Student: The target is a phosphopantetheine-binding protein from Paenibacillus, possibly just one domain of it. The site is a mostly helical surface that mixes hydrophobic and charged side chains, and the binder is a nanobody.

Target sequence: MSETKQRLLNLLQENNLIKESDIPSIDEKGLTTLGINSLTFVKIIVLIEEEFNIVFEDMELNFELFSSLEEIVTMIERKL

Starting nanobody: QVQLQESGGGLVQAGGSLRLSCAASGNIDNILYRGWYRQAPGKEREFVASIIKRDRTYYADSVKGRFTISRDNAKNTVYLQMNSLKPEDTAVYYCAVGVRRAGLPYRTEDYWGQGTQVTVSS

A model of the two together, with the target as the first chain:
Amino acid sequence: MSETKQRLLNLLQENNLIKESDIPSIDEKGLTTLGINSLTFVKIIVLIEEEFNIVFEDMELNFELFSSLEEIVTMIERKL
Amino acid sequence: QVQLQESGGGLVQAGGSLRLSCAASGNIDNILYRGWYRQAPGKEREFVASIIKRDRTYYADSVKGRFTISRDNAKNTVYLQMNSLKPEDTAVYYCAVGVRRAGLPYRTEDYWGQGTQVTVSS
Repeated sequence: MSETKQRLLNLLQENNLIKESDIPSIDEKGLTTLGINSLTFVKIIVLIEEEFNIVFEDMELNFELFSSLEEIVTMIERKL
Repeated sequence: QVQLQESGGGLVQAGGSLRLSCAASGNIDNILYRGWYRQAPGKEREFVASIIKRDRTYYADSVKGRFTISRDNAKNTVYLQMNSLKPEDTAVYYCAVGVRRAGLPYRTEDYWGQGTQVTVSS
């Protein structure tokens, strides 16, 4: 597991957005299968931007971002 | 502790406009994001709009082009200008802020207002 992926999962756990028991489902199906929804979408984006000191562009911000954990990690790494 | 007070809700005909306000008080120095959410009867609360540092804004697709979030830092107030209102916009609107908690990774504590009713009649 990459350092970026570990930091992302820890960030989400520390903010009560996921539980450790959810991680196998997140790896397989992304975040959308856990009831993470429009209510939490922007919170997660802001937390990522603050943790990694990056900025997402408007075209990158869509709900499909949450369908693949690896896509989120890849997007973060491209901006580091 | 942060206290939030919403105002500006009410009854309006379809096509009309309303401006919601949310004044923040208390320990407001560490607010990372401010936003508006809404909940219609029998439905889950959903995101509407948010404003973060550098005045960057985010909107739900259902409100883009019709709603505008803004803030007045001198008054510690965030606004939601709602134009071209539709019956589907009928909901209780909640102001929320995320406040940084000490530590790494970044953590937030969320504070919510009591809500203001917006009713859009046809």

How do they meet?

Tutor: Every structure and outcome here is computed, with nothing measured. Numbering runs sequentially along each chain, not by an antibody scheme.

The binder's Tyr33 in CDR1 lies against target Lys43 and Val46. In CDR2, Ser50, Ile52 and Tyr58 cover target Val42, Val46 and Leu61, while Lys53 and Arg56 pair with target Glu50 and Glu49. The CDR3 backbone hydrogen-bonds to target Asn15, and framework residues meet the surface around target Leu39.

Student: What does the swap Y58D do?

Tutor: It makes a far poorer predicted binder. The tyrosine rests on target Val42 and Leu61, and with aspartate no reliable pose emerges. A short, charged side chain probably suits that greasy patch badly.

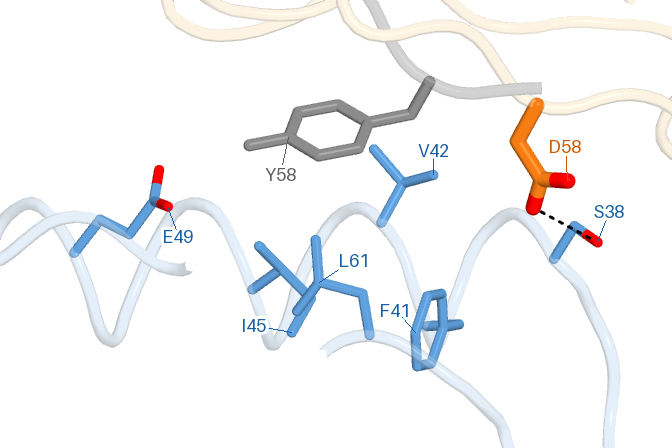
Y58D, with the old side chain in gray, the new in orange, and target residues including Val42 and Leu61 in blue. Each close-up shows one of several predicted models, with close polar atoms joined by dashes; some don't hold up in repeat predictions, and the text doesn't count them.

Student: And Y58I with D110E?

Tutor: This candidate comes out ahead in the prediction and becomes the incumbent, the design that further swaps build on. Ile58 keeps target Leu61 but leaves Val42, which binder Tyr33 picks up. In CDR3, Asp110 has a salt bridge to target Lys43, whereas Glu110 finds no lasting partner. Staying hydrophobic at 58 plausibly helps, but the contacts don't clearly explain the gain, and neither swap can take sole credit.

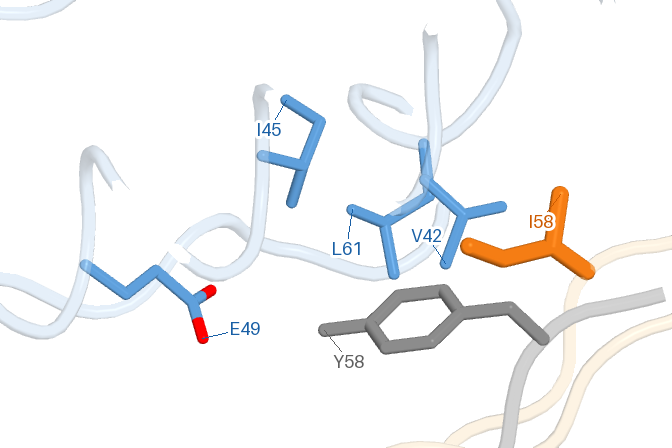
Y58I beside target Val42, Ile45, Glu49 and Leu61.

Student: What about N30G with Y106R?

Tutor: The prediction is about level, so the incumbent stays. Position 30 in CDR1 has no consistent contact either way. In CDR3, Tyr106 lies against target Glu50 and Glu51. Arg106 touches target Leu11, forms salt bridges with Glu14 and Glu51, and keeps the backbone bond to Asn15. The new charge pairs may only repay the cost of shedding water.

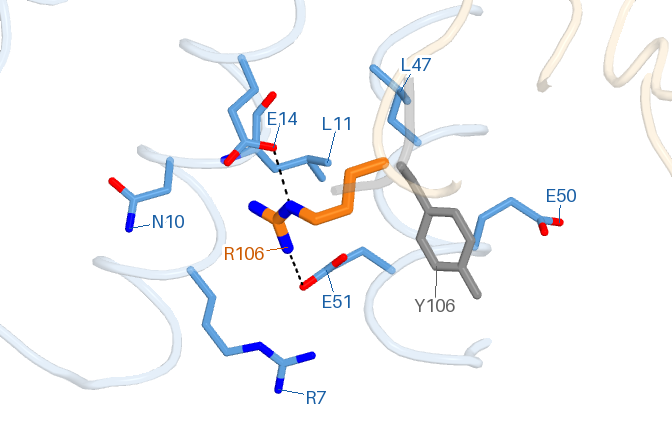
Y106R among target Leu11, Glu14, Glu50 and Glu51.

Student: How does Y33R with I58Y fare?

Tutor: It falls far behind in the prediction. The incumbent's Tyr33 spans target Val42, Lys43 and Val46, and its Ile58 meets Leu61, but this candidate cannot be placed with confidence. Since the starting design accommodates Tyr58, suspicion falls on Arg33, which would put a positive charge beside target Lys43.

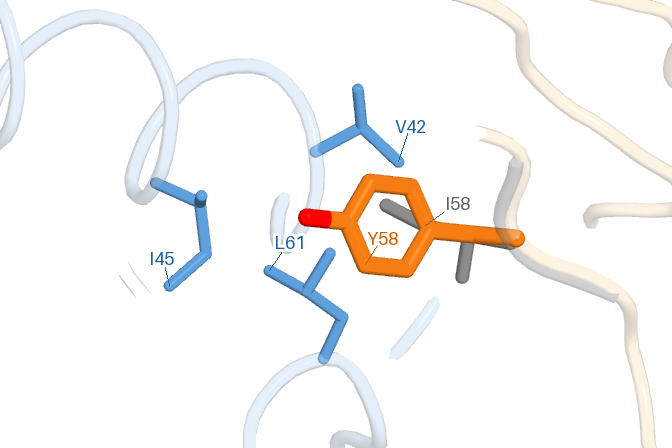
I58Y, laid onto the earlier design's pose, near target Val42, Ile45 and Leu61.

Student: And Y33D with R56K?

Tutor: That pair is computed to be strongly unfavorable. Of the tyrosine's three target partners, Asp33 retains only Val46. Lys56 preserves the arginine's salt bridge to target Glu49 and its hydrogen bond to the Phe56 backbone, but loses Leu61. With those polar links intact, lost packing is the likely cost.

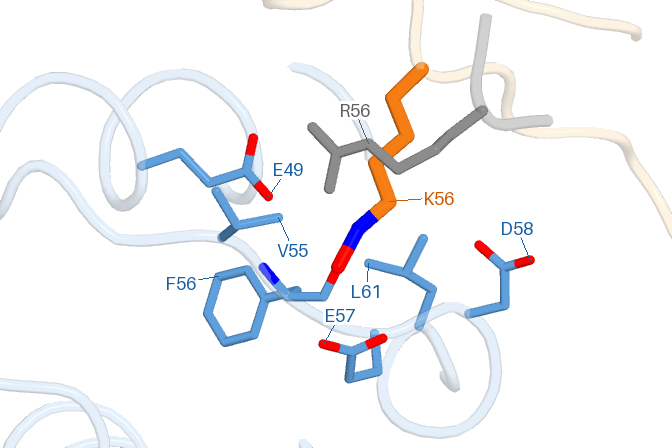
R56K with target Glu49, Phe56 and Leu61.

Student: What happens with R54V and I58D, both in CDR2?

Tutor: The result is a much poorer predicted binder. In the incumbent, Arg54 leans on target Val55 and Ile58 on Leu61; the candidate has no dependable pose to compare. Both candidates carrying Asp58 end this way, which suggests that the patch disfavors an acid, though Val54 may contribute.

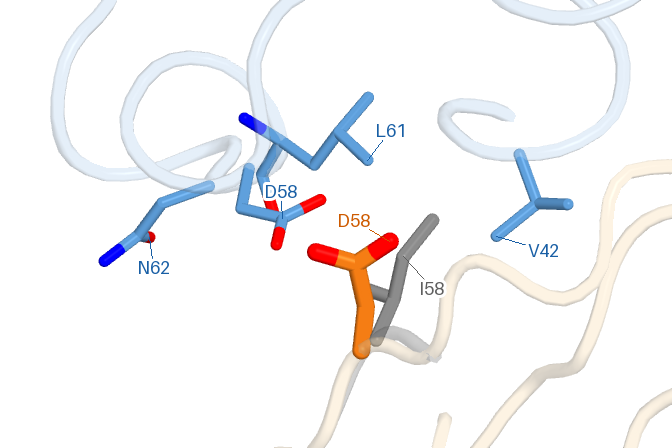
I58D, superposed on the earlier design's pose, near target Val42, Asp58, Leu61 and Asn62.

Student: How about I58F with Y106H?

Tutor: It comes out far behind in the prediction. Phe58 keeps target Leu61 and adds Val42, although binder Tyr33 loses that valine. His106 only grazes target Leu47 and Glu51, without the tyrosine's backbone bond to Asn15 or its fit against Glu50 and Glu51. The looser contact at 106 looks the likelier cause, but the swaps aren't separated.

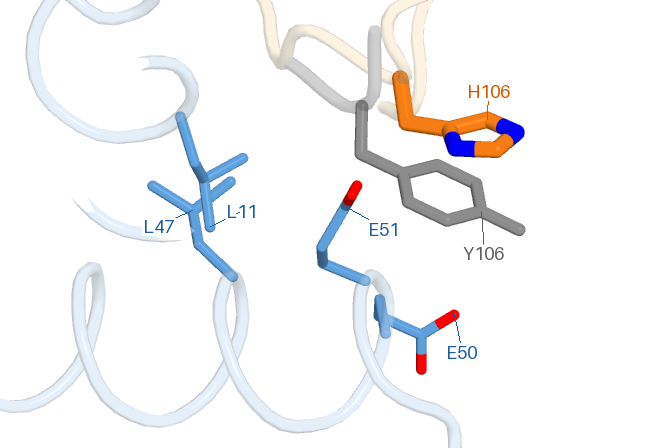
Y106H near target Leu11, Leu47, Glu50 and Glu51.

Student: What does Y33A do alone?

Tutor: It is computed to be highly unfavorable. Alanine reaches target Val42 but neither Lys43 nor Val46, and the nanobody shifts. Binder Leu32 moves against target Lys43 and Leu47, while binder Phe47 leaves target Val42, and both Tyr106 and Thr108 lose their backbone bonds to target Asn15. This single swap shows that Tyr33 matters, apparently because its ring seats the wider interface.

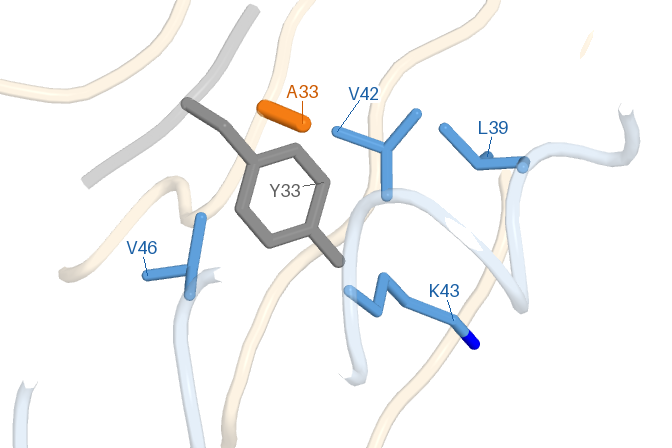
Y33A facing target Leu39, Val42, Lys43 and Val46.

Student: And Y33I with I52S?

Tutor: This is a far poorer predicted binder, with no trustworthy pose. Binder Tyr33 and Ile52 both touch target Val46 in the incumbent. Shrinking one and making the other small and polar probably strips that valine of its hydrophobic cover.

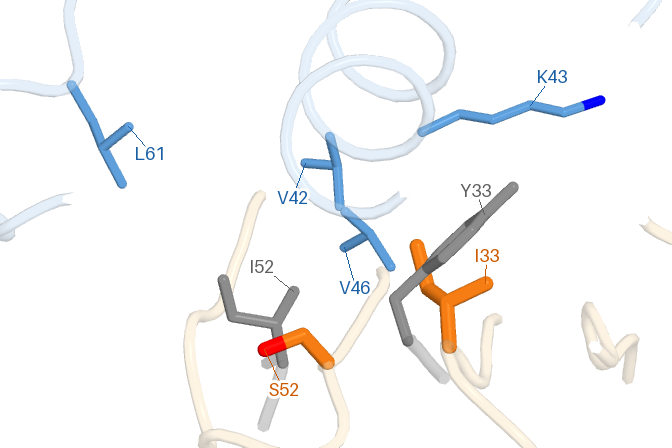
Y33I and I52S around target Val42, Lys43, Val46 and Leu61.

Student: What of K53R with R56P?

Tutor: The prediction puts it far behind and leaves its placement uncertain. Arginine could in principle keep Lys53's salt bridge to target Glu50. Proline, however, cannot reproduce Arg56's links to target Glu49 and the Phe56 backbone, and it may distort CDR2, so it is the stronger suspect.

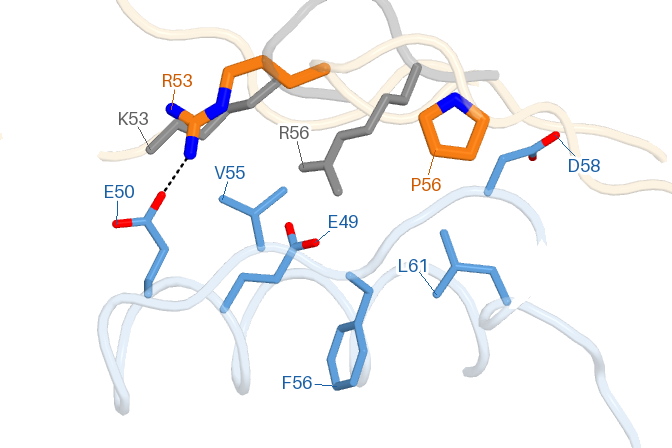
R56P and K53R near target Glu49, Glu50, Phe56 and Leu61.

Student: How does Y33V with T108V turn out?

Tutor: It is computed to be very unfavorable. Val33 holds target Val46 but loses Val42 and Lys43. In CDR3, Val108 keeps threonine's backbone bond to target Asn15 and its contact with Leu47, trading a hydrogen bond to Lys43 for packing. Binder Glu110 gains a salt bridge to that lysine. Given the result with Ala33, the missing ring could well account for the drop.

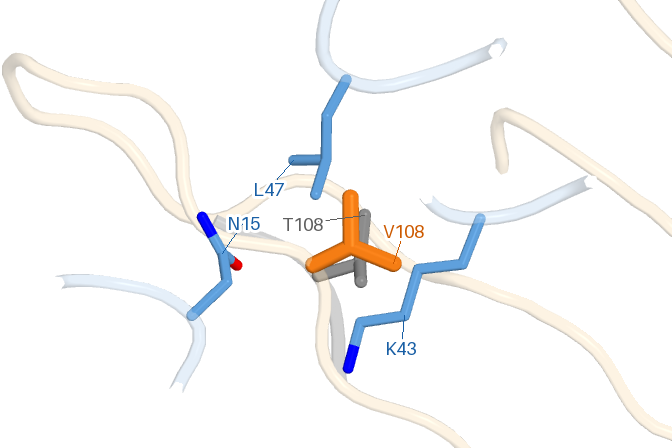
T108V beside target Asn15, Lys43 and Leu47.

Student: And T108I alone?

Tutor: It gives a better predicted binder and becomes the incumbent. Ile108 keeps the contacts with target Asn15 and Leu47, hydrogen-bonds to Lys43 through its backbone, and adds packing against Lys43 and Val46. The larger hydrophobic side chain seems to fill this spot more fully. A lysine's long carbon stem offers nonpolar surface, despite its charged tip.

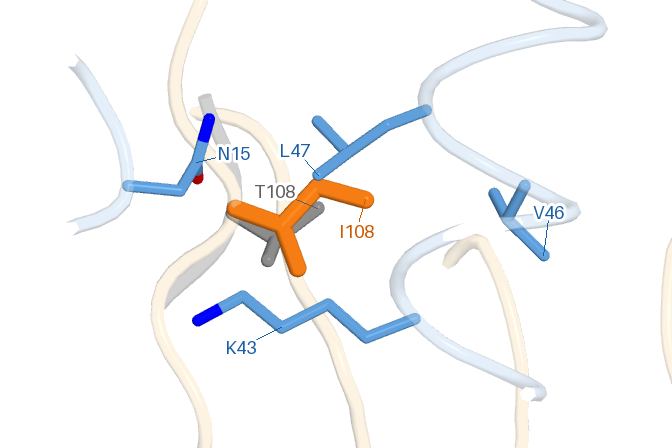
T108I with target Asn15, Lys43, Val46 and Leu47.

Student: What about Y33I with I108Q?

Tutor: That candidate lands far behind in the prediction. Ile33 touches the same three target residues as tyrosine, but Gln108 merely brushes Asn15 and Lys43, giving up Val46 and Leu47. A salt bridge from binder Glu110 to target Lys43 doesn't compensate. A polar residue at 108 probably hurts, and Ile33 may fit less well than its contacts suggest.

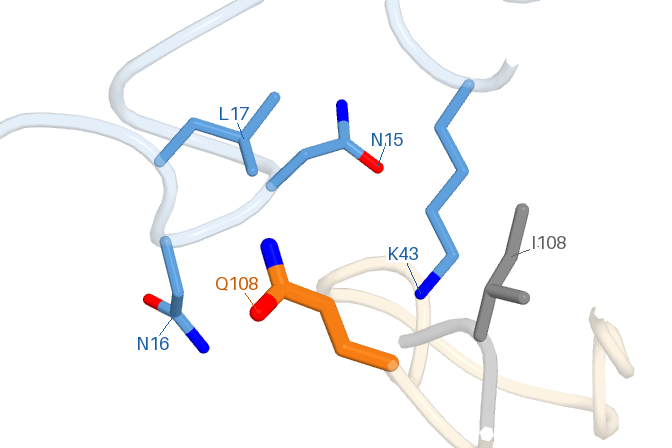
I108Q, with the old binder laid onto the new pose, near target Asn15, Asn16, Leu17 and Lys43.

Student: And Y33E with S50W?

Tutor: It is a much poorer predicted binder, and no convincing complex emerges. Glu33 removes the ring that spans target Val42, Lys43 and Val46. Binder Ser50 already touches Val42, so tryptophan may be too bulky there. Either swap could be responsible.

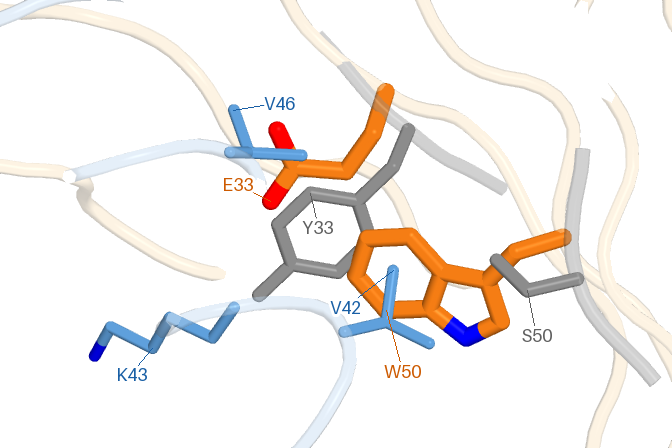
Y33E and S50W opposite target Val42, Lys43 and Val46.

Student: How do L32F and Y106N do together?

Tutor: They are computed to be strongly unfavorable. In CDR1, Leu32 sits against target Val46, whereas Phe32 only skims Val46 and Glu50. Asn106 keeps the incumbent's contacts with target Leu11 and Asn15, loses Glu14 and gains a hydrogen bond to Glu51. Reduced packing at either position may outweigh that bond.

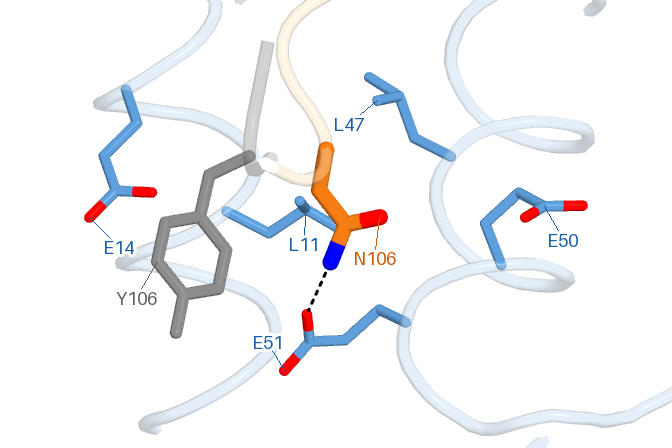
Y106N among target Leu11, Glu14, Leu47 and Glu51.

Student: What about I52P with I108E?

Tutor: It trails far behind in the prediction. Pro52 still meets target Val46. Glu108 retains target Asn15 and Leu47 and forms a salt bridge with Lys43, but loses Val46. CDR1 also loosens: Leu32 leaves target Val46, and Tyr33 leaves Val42 and Lys43. The charge pair appears a poor exchange for that packing, though proline may also reshape CDR2.

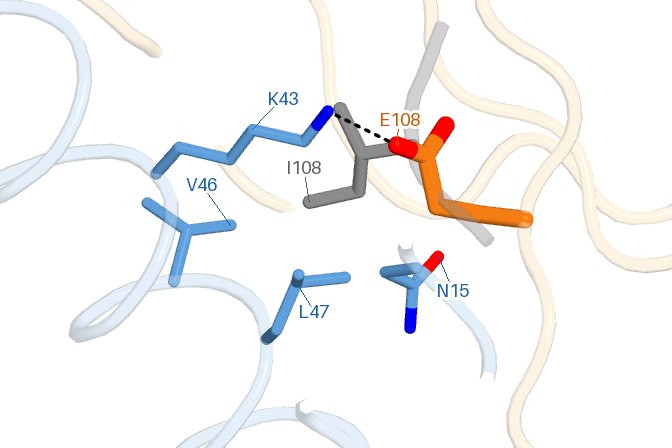
I108E beside target Asn15, Lys43, Val46 and Leu47.

Student: And A102P with Y106P?

Tutor: This candidate comes out ahead in the prediction and becomes the incumbent. Position 102 has no stable target contact before or after. Pro106 keeps target Leu11 and the backbone bond to Asn15, and lies against Glu50 and Glu51 in place of Glu14. The prolines may stiffen CDR3 in a suitable shape, but their contributions can't be separated.

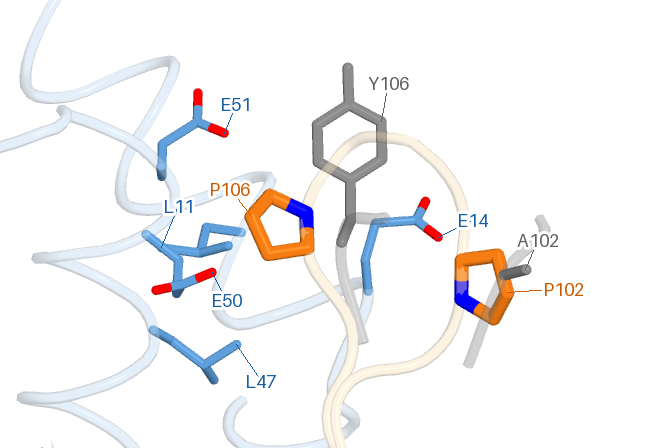
Y106P and A102P with target Leu11, Glu14, Glu50 and Glu51.

Student: Which design is best overall?

Tutor: The one carrying Y58I, A102P, Y106P, T108I and D110E. It is a far better predicted binder than the start, and its interface is modelled with confidence.

Final sequence: QVQLQESGGGLVQAGGSLRLSCAASGNIDNILYRGWYRQAPGKEREFVASIIKRDRTIYADSVKGRFTISRDNAKNTVYLQMNSLKPEDTAVYYCAVGVRRPGLPPRIEEYWGQGTQVTVSS

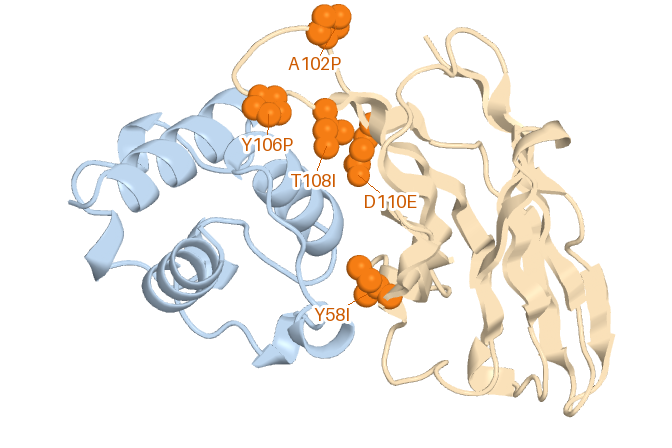
The whole final complex, with the target in pale blue, the binder in pale orange, and side chains that differ from the start as orange spheres.

Student: So what does this target want from a binder?

Tutor: The predictions favor hydrophobic cover over target Val42, Val46, Leu47, Leu61 and the stem of Lys43. On the binder, that means tyrosine at 33 and isoleucine at 108, the two choices backed by single swaps. Paired swaps also point to Leu32, Ile52, Ile58 and a small residue at 50.

Around that core, the favored design keeps Lys53 and Arg56 facing target Glu50 and Glu49. Its CDR3, with prolines at 102 and 106, holds target Asn15 through backbone bonds from 106 and 108.

The predictions argue against replacing Tyr33 and, less directly, against aspartate at 58, proline at 56, and glutamine or glutamate at 108. They give no support for sacrificing close packing to gain a salt bridge.